Mutating a minibinder against serine O-acetyltransferase

The target is serine O-acetyltransferase from Bacillota, possibly just one domain of it: MSDLLIARARAALFEVIDPELGINIVDLGLVYDVQVNDDHATIKMTLTTPGCPLHDSIKNGVKSRLMLIDGINHVTVNLVWEPAWTPANMSSRALEKLS

The starting design is a 90-residue minibinder: SRYRRFLRRMKREIEREIKELLRLLKEFLKKVKNRRHRREIRRSIRKVKRLERKLRRPPRITARFLRIIEIKLYIIPRRFVAIKERDERD

Predicted structure:
């Protein structure tokens, strides 16, 4: 059950777009960990730019998308700054979009 | 101001990265003999110089602007490694 919910949560995170780069947060490599315990999803993630005024928009997008999943009733977004994001985190698909 | 200081630091780091990448591409151009591969390296040098010009222009410096340049500078060396690998196999 939790493995299925983790997979659905990861899929939903592809719908969350970084407003600065226009690329979803999974392809940008911002998602470090996804856990679901009972009905509580915990997302460990980072952002590309510390102190950016838009980071609340991304956190709210994560919460909103995950709250749509049957079986998830609580969402915690744990924003971390280590390891720091670099372009090496990006998927090949994401890099191609910005080529 | 923390955000602005971060952007200024990031800009300086990108400027250093551009100088080093141009140096490395020019050194590699001296070593590569294959005409097709030499054209690719020259194209990459031109692309890096275009990014350098964009960085010197007086547009509003934003995180989006700097991150796009940083990502493009990351991509160029990856292609360069692939060119070297193909050249060695051929």
């Amino acid at each position: 059950m939790s493995d299925l919910l983790i997979a659905r949560a990861r899929a939903a995170l592809f719908e969350v777009i970084d407003p600065e780069l226009g690329i979803n947060i999974v392809d940008l490599g911002l998602v470090y960990d996804v856990q679901v315990n009972d009905d509580h999803a915990t997302i460990k993630m980072t952002l590309t730019t510390p102190g950016c005024p838009l980071h609340d928009s991304i956190k709210n997008g994560v919460k909103s998308r995950l709250m749509l999943i049957d079986g998830i009733n609580h969402v915690t977004v744990n924003l971390v700054w280590e390891p720091a994001w670099t372009p090496a985190n990006m998927s090949s698909r994401a890099l191609e979009k910005l080529s | 101001s923390r955000y602005r200081r971060f952007l200024r630091r990031m800009k300086r780091e990108i400027e250093r990265e551009i100088k080093e990448l141009l140096r490395l591409l020019k050194e590699f151009l001296k070593k590569v003999k294959n005409r097709r591969h030499r054209r690719e390296i020259r194209r990459s040098i031109r692309k890096v110089k275009r990014l350098e010009r964009k960085l010197r222009r007086p547009p509003r410096i934003t995180a989006r602007f700097l991150r796009i340049i940083e990502i493009k500078l990351y991509i160029i060396p990856r292609r360069f490694v692939a060119i070297k690998e193909r050249d060695e196999r051929d």

The target's site includes a loop with acidic D18 and E20 beside L21, a loop running from T48 to P53, and a largely hydrophobic patch around W85, P87, A88, M90, L95 and L98. The binder's first helix meets the T48 loop, while its third stretches from E20 across the patch.

All structures and binding effects here are computed, and none is measured. Each mutant is built on and compared with the best design so far, called the reference.

The predicted binding call for R67N is no change. In the binder's third helix, R67 hydrogen bonds to the backbone of target T48 and lies against W85. Asparagine gives up W85 but hydrogen bonds to both T48 and T49, which may be an even trade. The reference keeps its arginine.

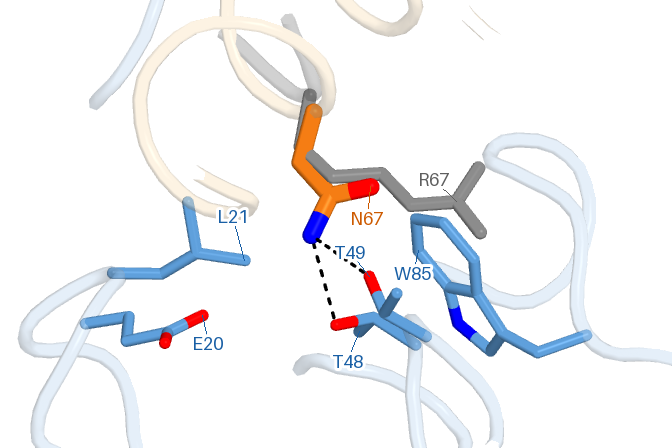
R67N near target E20, L21, T48, T49 and W85, with the old side chain gray, the new one orange and the target's residues blue. Here and below, any dashes link polar atoms that lie close in one sampled model; the discussion ignores those that don't recur across predictions.

R67W+I71Y+Y74V+R78V is likely a major setback, and the model cannot place it with confidence. In the reference, binder I71 nestles among target L21, W85, P87, M90 and L98, Y74 covers P87, A88 and L95, and R78 has no stable partner. Large rings at 67 and 71 may crowd the interface while valine leaves a gap at 74, but the effects cannot be separated. The mutant is dropped.

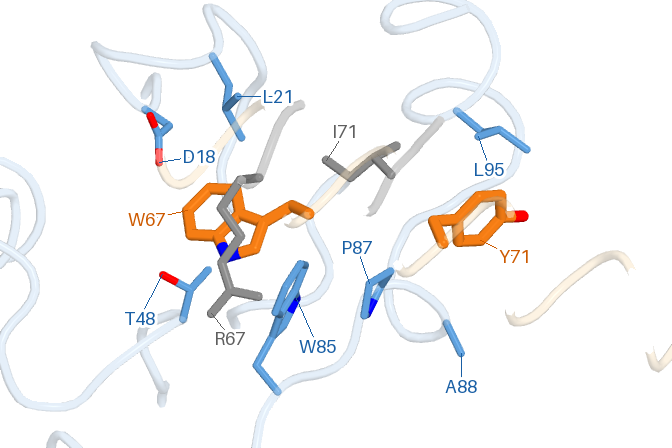
I71Y and R67W with target D18, L21, T48, W85, P87, A88 and L95.

Per the model, E70V+I71V probably impairs recognition of the target. Binder E70 rests against target P87, next to I71's hydrophobic pocket. Valine is just one carbon short of isoleucine, but that could loosen a snug fit. With two mutations and no reliable pose, this is only a guess, and neither is kept.

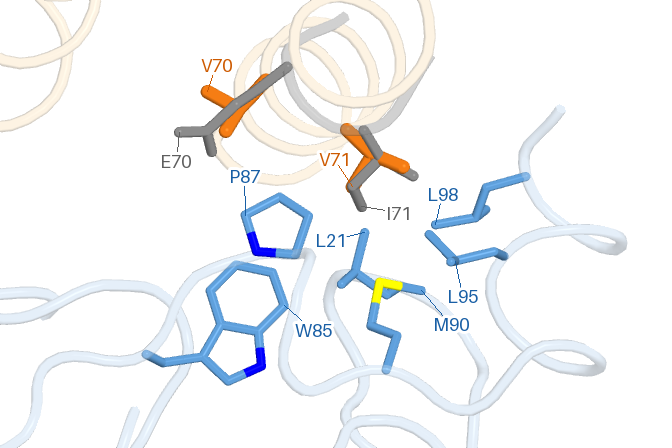
I71V and E70V with target L21, W85, P87, M90, L95 and L98.

F6A+R64Y appears in the calculation to compromise binding. The ring of F6, in the binder's first helix, sits on target T49 and P50, and binder R64 hydrogen bonds to the backbone of target E20. Alanine removes the ring, and tyrosine removes a positive charge beside an acidic loop. Either could hurt. The mutant's position is uncertain, and the reference stands.

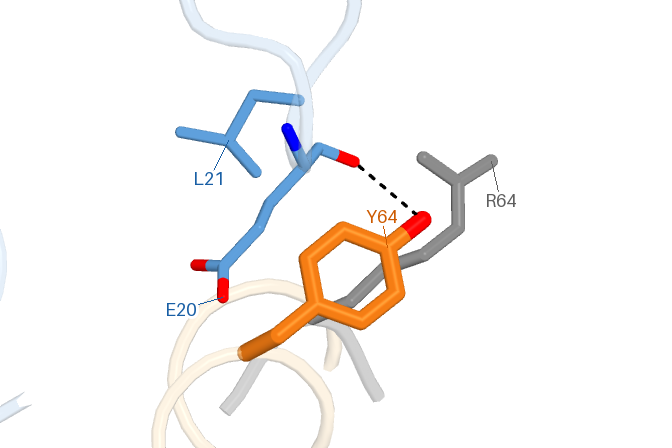
R64Y beside target E20 and L21.

Relative to the reference, R67H+R78L is predicted to bind worse, and it is set aside. No dependable pose emerges. Since binder R78 has no steady contact to lose, suspicion falls on histidine, whose rigid ring may miss the bond to target T48. Shortness alone is a poor explanation, given that asparagine is tolerated.

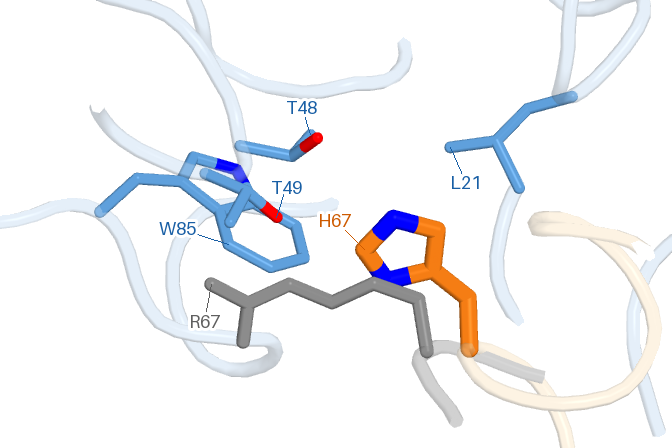
R67H with target L21, T48, T49 and W85.

Predicted binding strength for A63K+R67Q is lower than for the reference. Binder A63 sits against target T49, where a long lysine may not fit. Glutamine at 67 offers the same amide as the tolerated asparagine, which points toward the lysine, though its extra length could matter too. There is no trustworthy pose to settle it, and both are discarded.

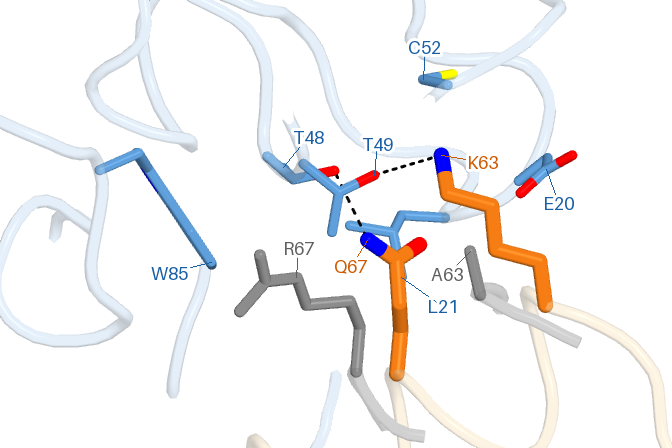
R67Q and A63K with target E20, L21, T48, T49, C52 and W85.

The computed binding call for I71Q+Y74I is a large loss, with no clear placement on the target. Glutamine would put a polar amide among greasy neighbors such as target L21, M90 and L98, which is usually costly. Isoleucine may also fail to match tyrosine's reach toward target P87. The reference is unchanged.

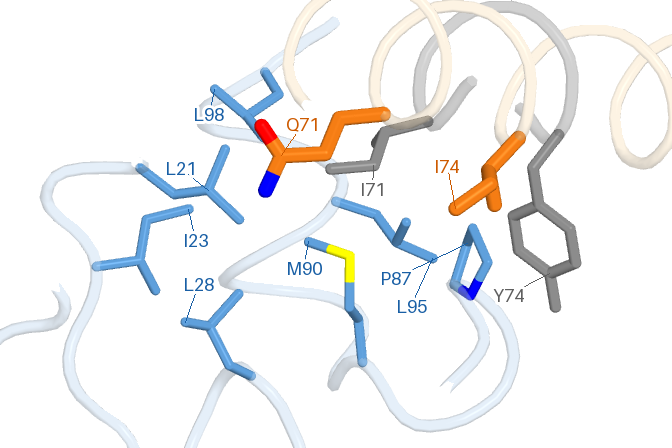
I71Q and Y74I, laid onto the earlier design's pose, with target L21, I23, L28, P87, M90, L95 and L98.

V32A is likely an improvement, by the model's estimate. Position 32 lies in a binder loop, and neither valine nor alanine makes lasting contact with the target, so the contacts do not explain the result. An effect on the binder's own fold is possible. This mutant becomes the reference.

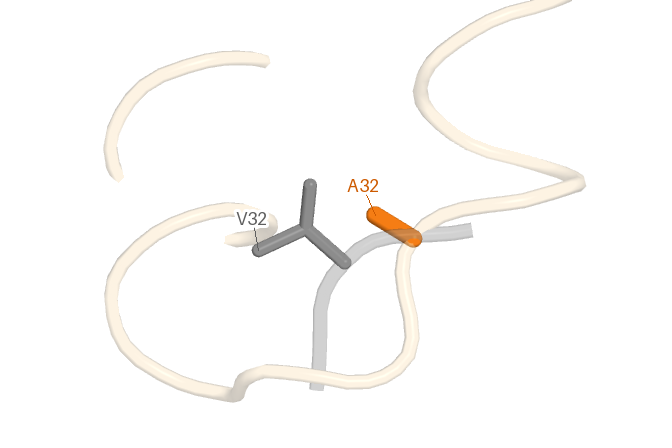
V32A, with no target residue close enough to be drawn.

Per the model, Y3Q+F6M+A63P+E70K probably impairs recognition of the target severely. Binder Y3 lies across target T49, G51, C52 and P53, and F6 meets T49 and P50. The mutant loses both rings, puts a helix-disrupting proline where A63 touches T49, and reverses the charge at 70. Any of these could explain why it finds no convincing pose, and none is retained.

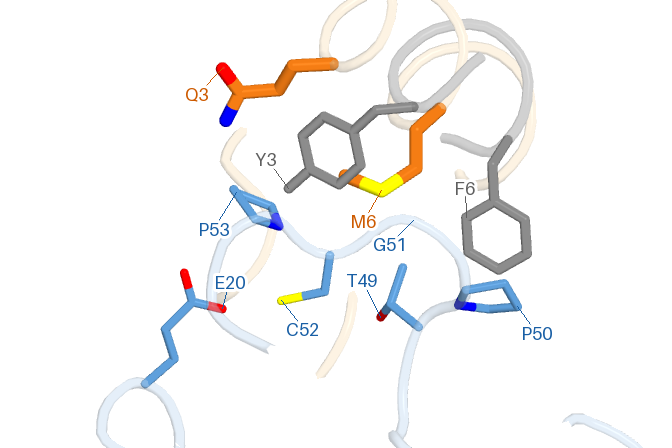
Y3Q and F6M with target E20, T49, P50, G51, C52 and P53.

Y3S+R67Y+E70W+Y74M appears in the calculation to compromise binding badly. Serine cannot cover the target's T48 loop as Y3 does, and new rings at 67 and 70 may crowd target W85 and P87. Methionine also replaces the ring that rests on P87. Without a credible pose these remain inferences, and the reference stays.

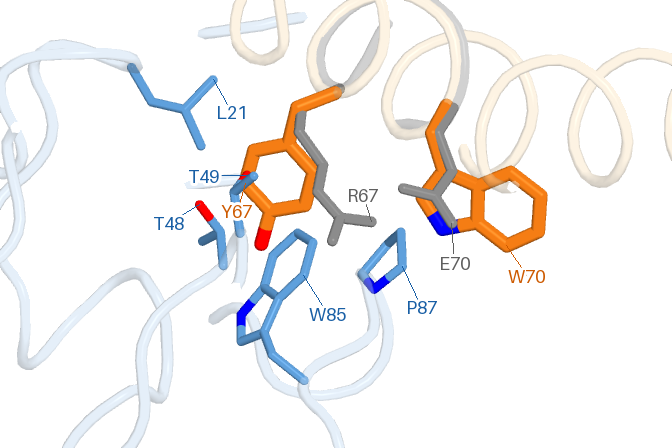
R67Y and E70W, laid onto the earlier design's pose, with target L21, T48, T49, W85 and P87.

Relative to the reference, E70V+I71F is predicted to bind far worse, and its pose is unresolved. Phenylalanine is hydrophobic, like the pocket around target L21, W85 and L98, but broader and stiffer than isoleucine. The earlier pairing of E70V with I71V costs less, on a slightly different reference, hinting that excess bulk at 71 is worse than a small gap. The mutant is dropped.

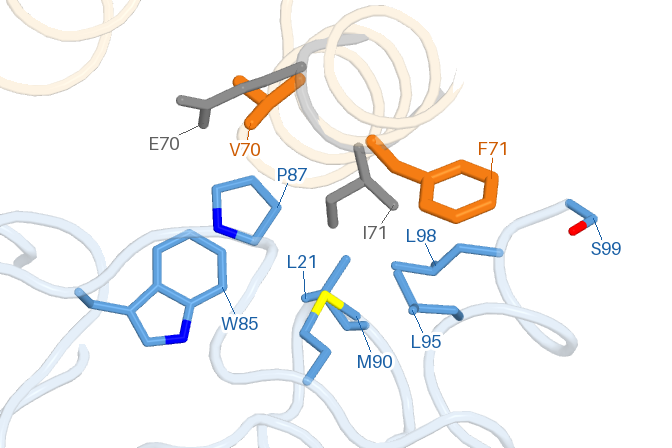
I71F and E70V with target L21, W85, P87, M90, L95, L98 and S99.

Modelled binding strength for E70D+K72N seems lower than for the reference. Both mutations shorten side chains with modest roles: binder E70 touches target P87, and K72 only grazes L98. Aspartate and asparagine are also poorer helix formers, so the third helix may suffer. The model gives no firm pose, and neither mutation is kept.

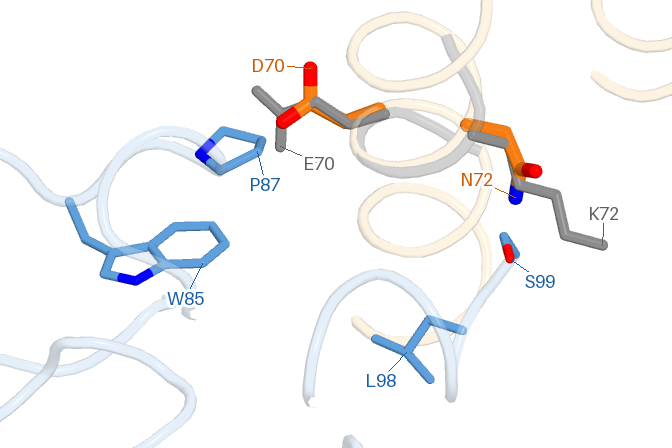
E70D and K72N with target W85, P87, L98 and S99.

The predicted binding call for Y3F+R67E+E70F+K72E is a large loss. Y3F keeps the ring on the target's T48 loop, but E70F adds bulk by P87, and two positive side chains turn negative. Glutamate at 67 cannot donate arginine's hydrogen bond to target T48 and may be repelled by the acidic loop. No pose is reliable enough to test that idea, and the reference holds.

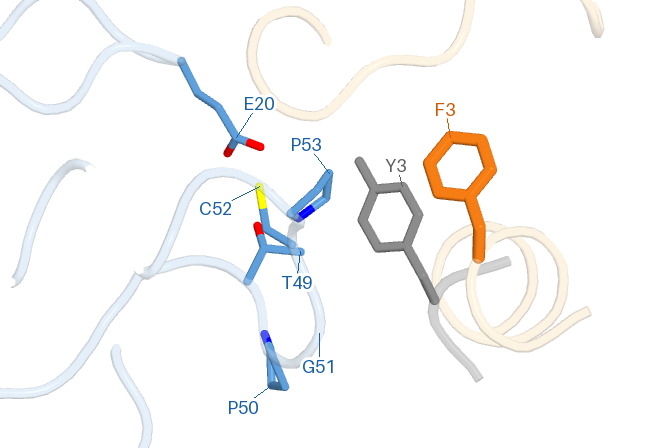
Y3F, laid onto the earlier design's pose, with target E20, T49, P50, G51, C52 and P53.

E20R+A63S is likely an improvement in modelled binding. The mutated E20 is the binder's own, in its first helix, and has no steady target contact before or after. Serine at 63 keeps alanine's contact with target T49 and adds a hydrogen bond to the target's E20. A small polar group plausibly suits a spot where lysine and proline appear only in weaker mutants, though E20R may contribute too. Both mutations enter the reference.

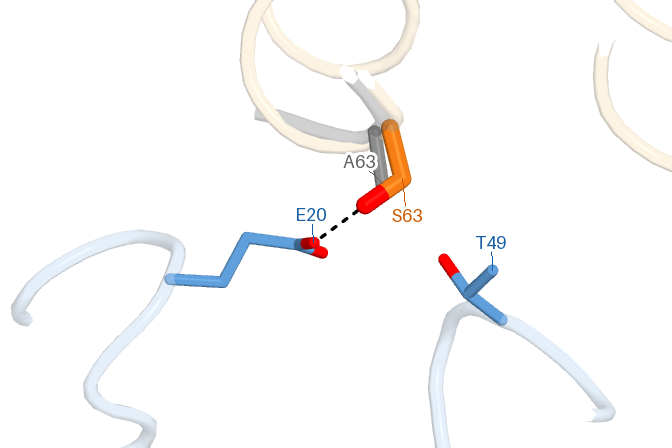
A63S with target E20 and T49.

Per the model, R2K+Y74R probably enhances recognition of the target. Binder position 2 stays clear of the interface. At 74, arginine gives up tyrosine's contacts with target A88 and L95, keeps P87, and both leans on W85 and hydrogen bonds to its backbone. The valine, isoleucine and methionine tried earlier have no side-chain donor for such a bond.

The binder also shifts. Its F6 leaves target P50 for G51, C52 and P53, while Y3 and S63 lose their packing against T49. The gain may reflect this whole rearrangement, and the pair is carried forward.

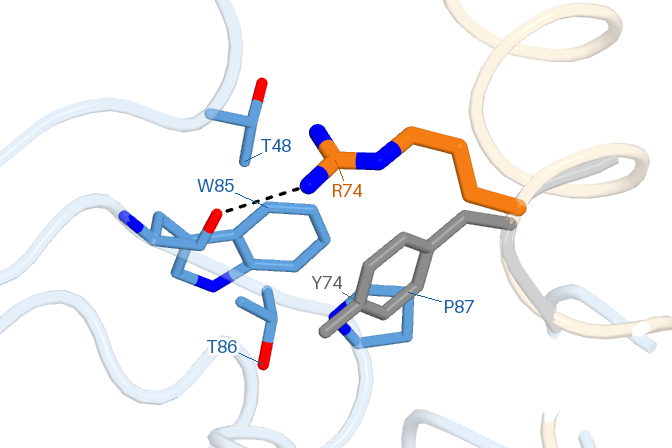
Y74R, with the old binder laid onto the new pose, near target T48, W85, T86 and P87.

I14V+I41T+R64K+R78M appears in the calculation to boost binding. Positions 14 and 41, in the binder's first and second helices, make no stable target contacts. K64 stays against target E20, with a backbone hydrogen bond. R78 by now touches target P87, and methionine extends that contact to A88 and L95, the hydrophobic surface that Y74 once covered.

Elsewhere, binder R9 gains a hydrogen bond to the backbone of target P50 and R67 gains one to T49, while I71 loses contact with T48 and R74 stops leaning on W85. Methionine is an attractive explanation, but it is not tested alone, and valine and leucine at 78 appear in weaker mutants made before the shift. All four mutations are kept.

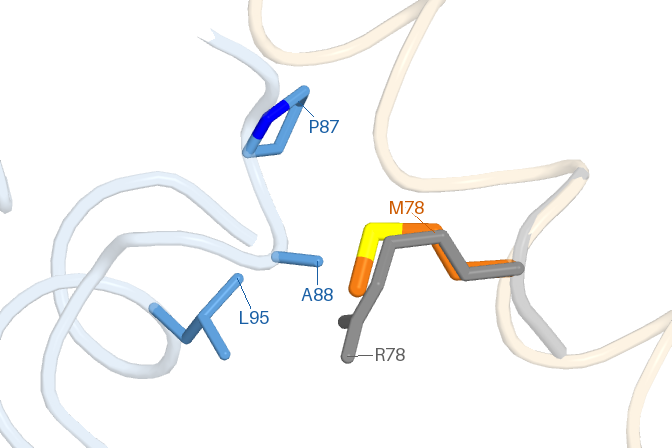
R78M with target P87, A88 and L95.

This is the best design of the run, predicted to bind far better than the start and modelled with a confident interface. It carries R2K+I14V+E20R+V32A+I41T+A63S+R64K+Y74R+R78M.

Its sequence is: SKYRRFLRRMKREVEREIKRLLRLLKEFLKKAKNRRHRRETRRSIRKVKRLERKLRRPPRITSKFLRIIEIKLRIIPMRFVAIKERDERD

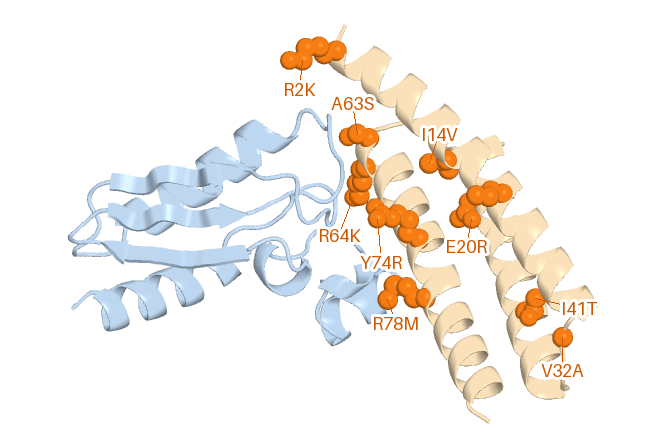
The whole final complex, with the target pale blue, the binder pale orange and side chains that differ from the start as orange spheres.

The predictions favor a binder that covers the target's hydrophobic patch with aliphatic side chains. Binder I71 meets target L21, W85 and L98, I75 meets P87, M90, L95 and L98, and M78 meets P87, A88 and L95. At the edges, long basic side chains both pack and bond to backbone: binder R74 at target W85 and K72 at S99.

Near the acidic loop, the predictions favor hydrogen-bond donors and positive charge. That means a small serine at 63, a basic residue at 64, and R67, which ends up forming salt bridges with target D18 and E20 and hydrogen bonds with T48 and T49. Asparagine is tolerated at 67 in the starting design. On the first helix, aromatic Y3 and F6 cover the target loop from T49 to P53, helped by R9 and M10.

The predictions argue against replacing I71 or E70, stripping the first helix of its rings, putting a ring or an acid at 67, and placing lysine or proline at 63. All of these warnings come from combined mutations, so they are firmer about the combinations than about any single residue.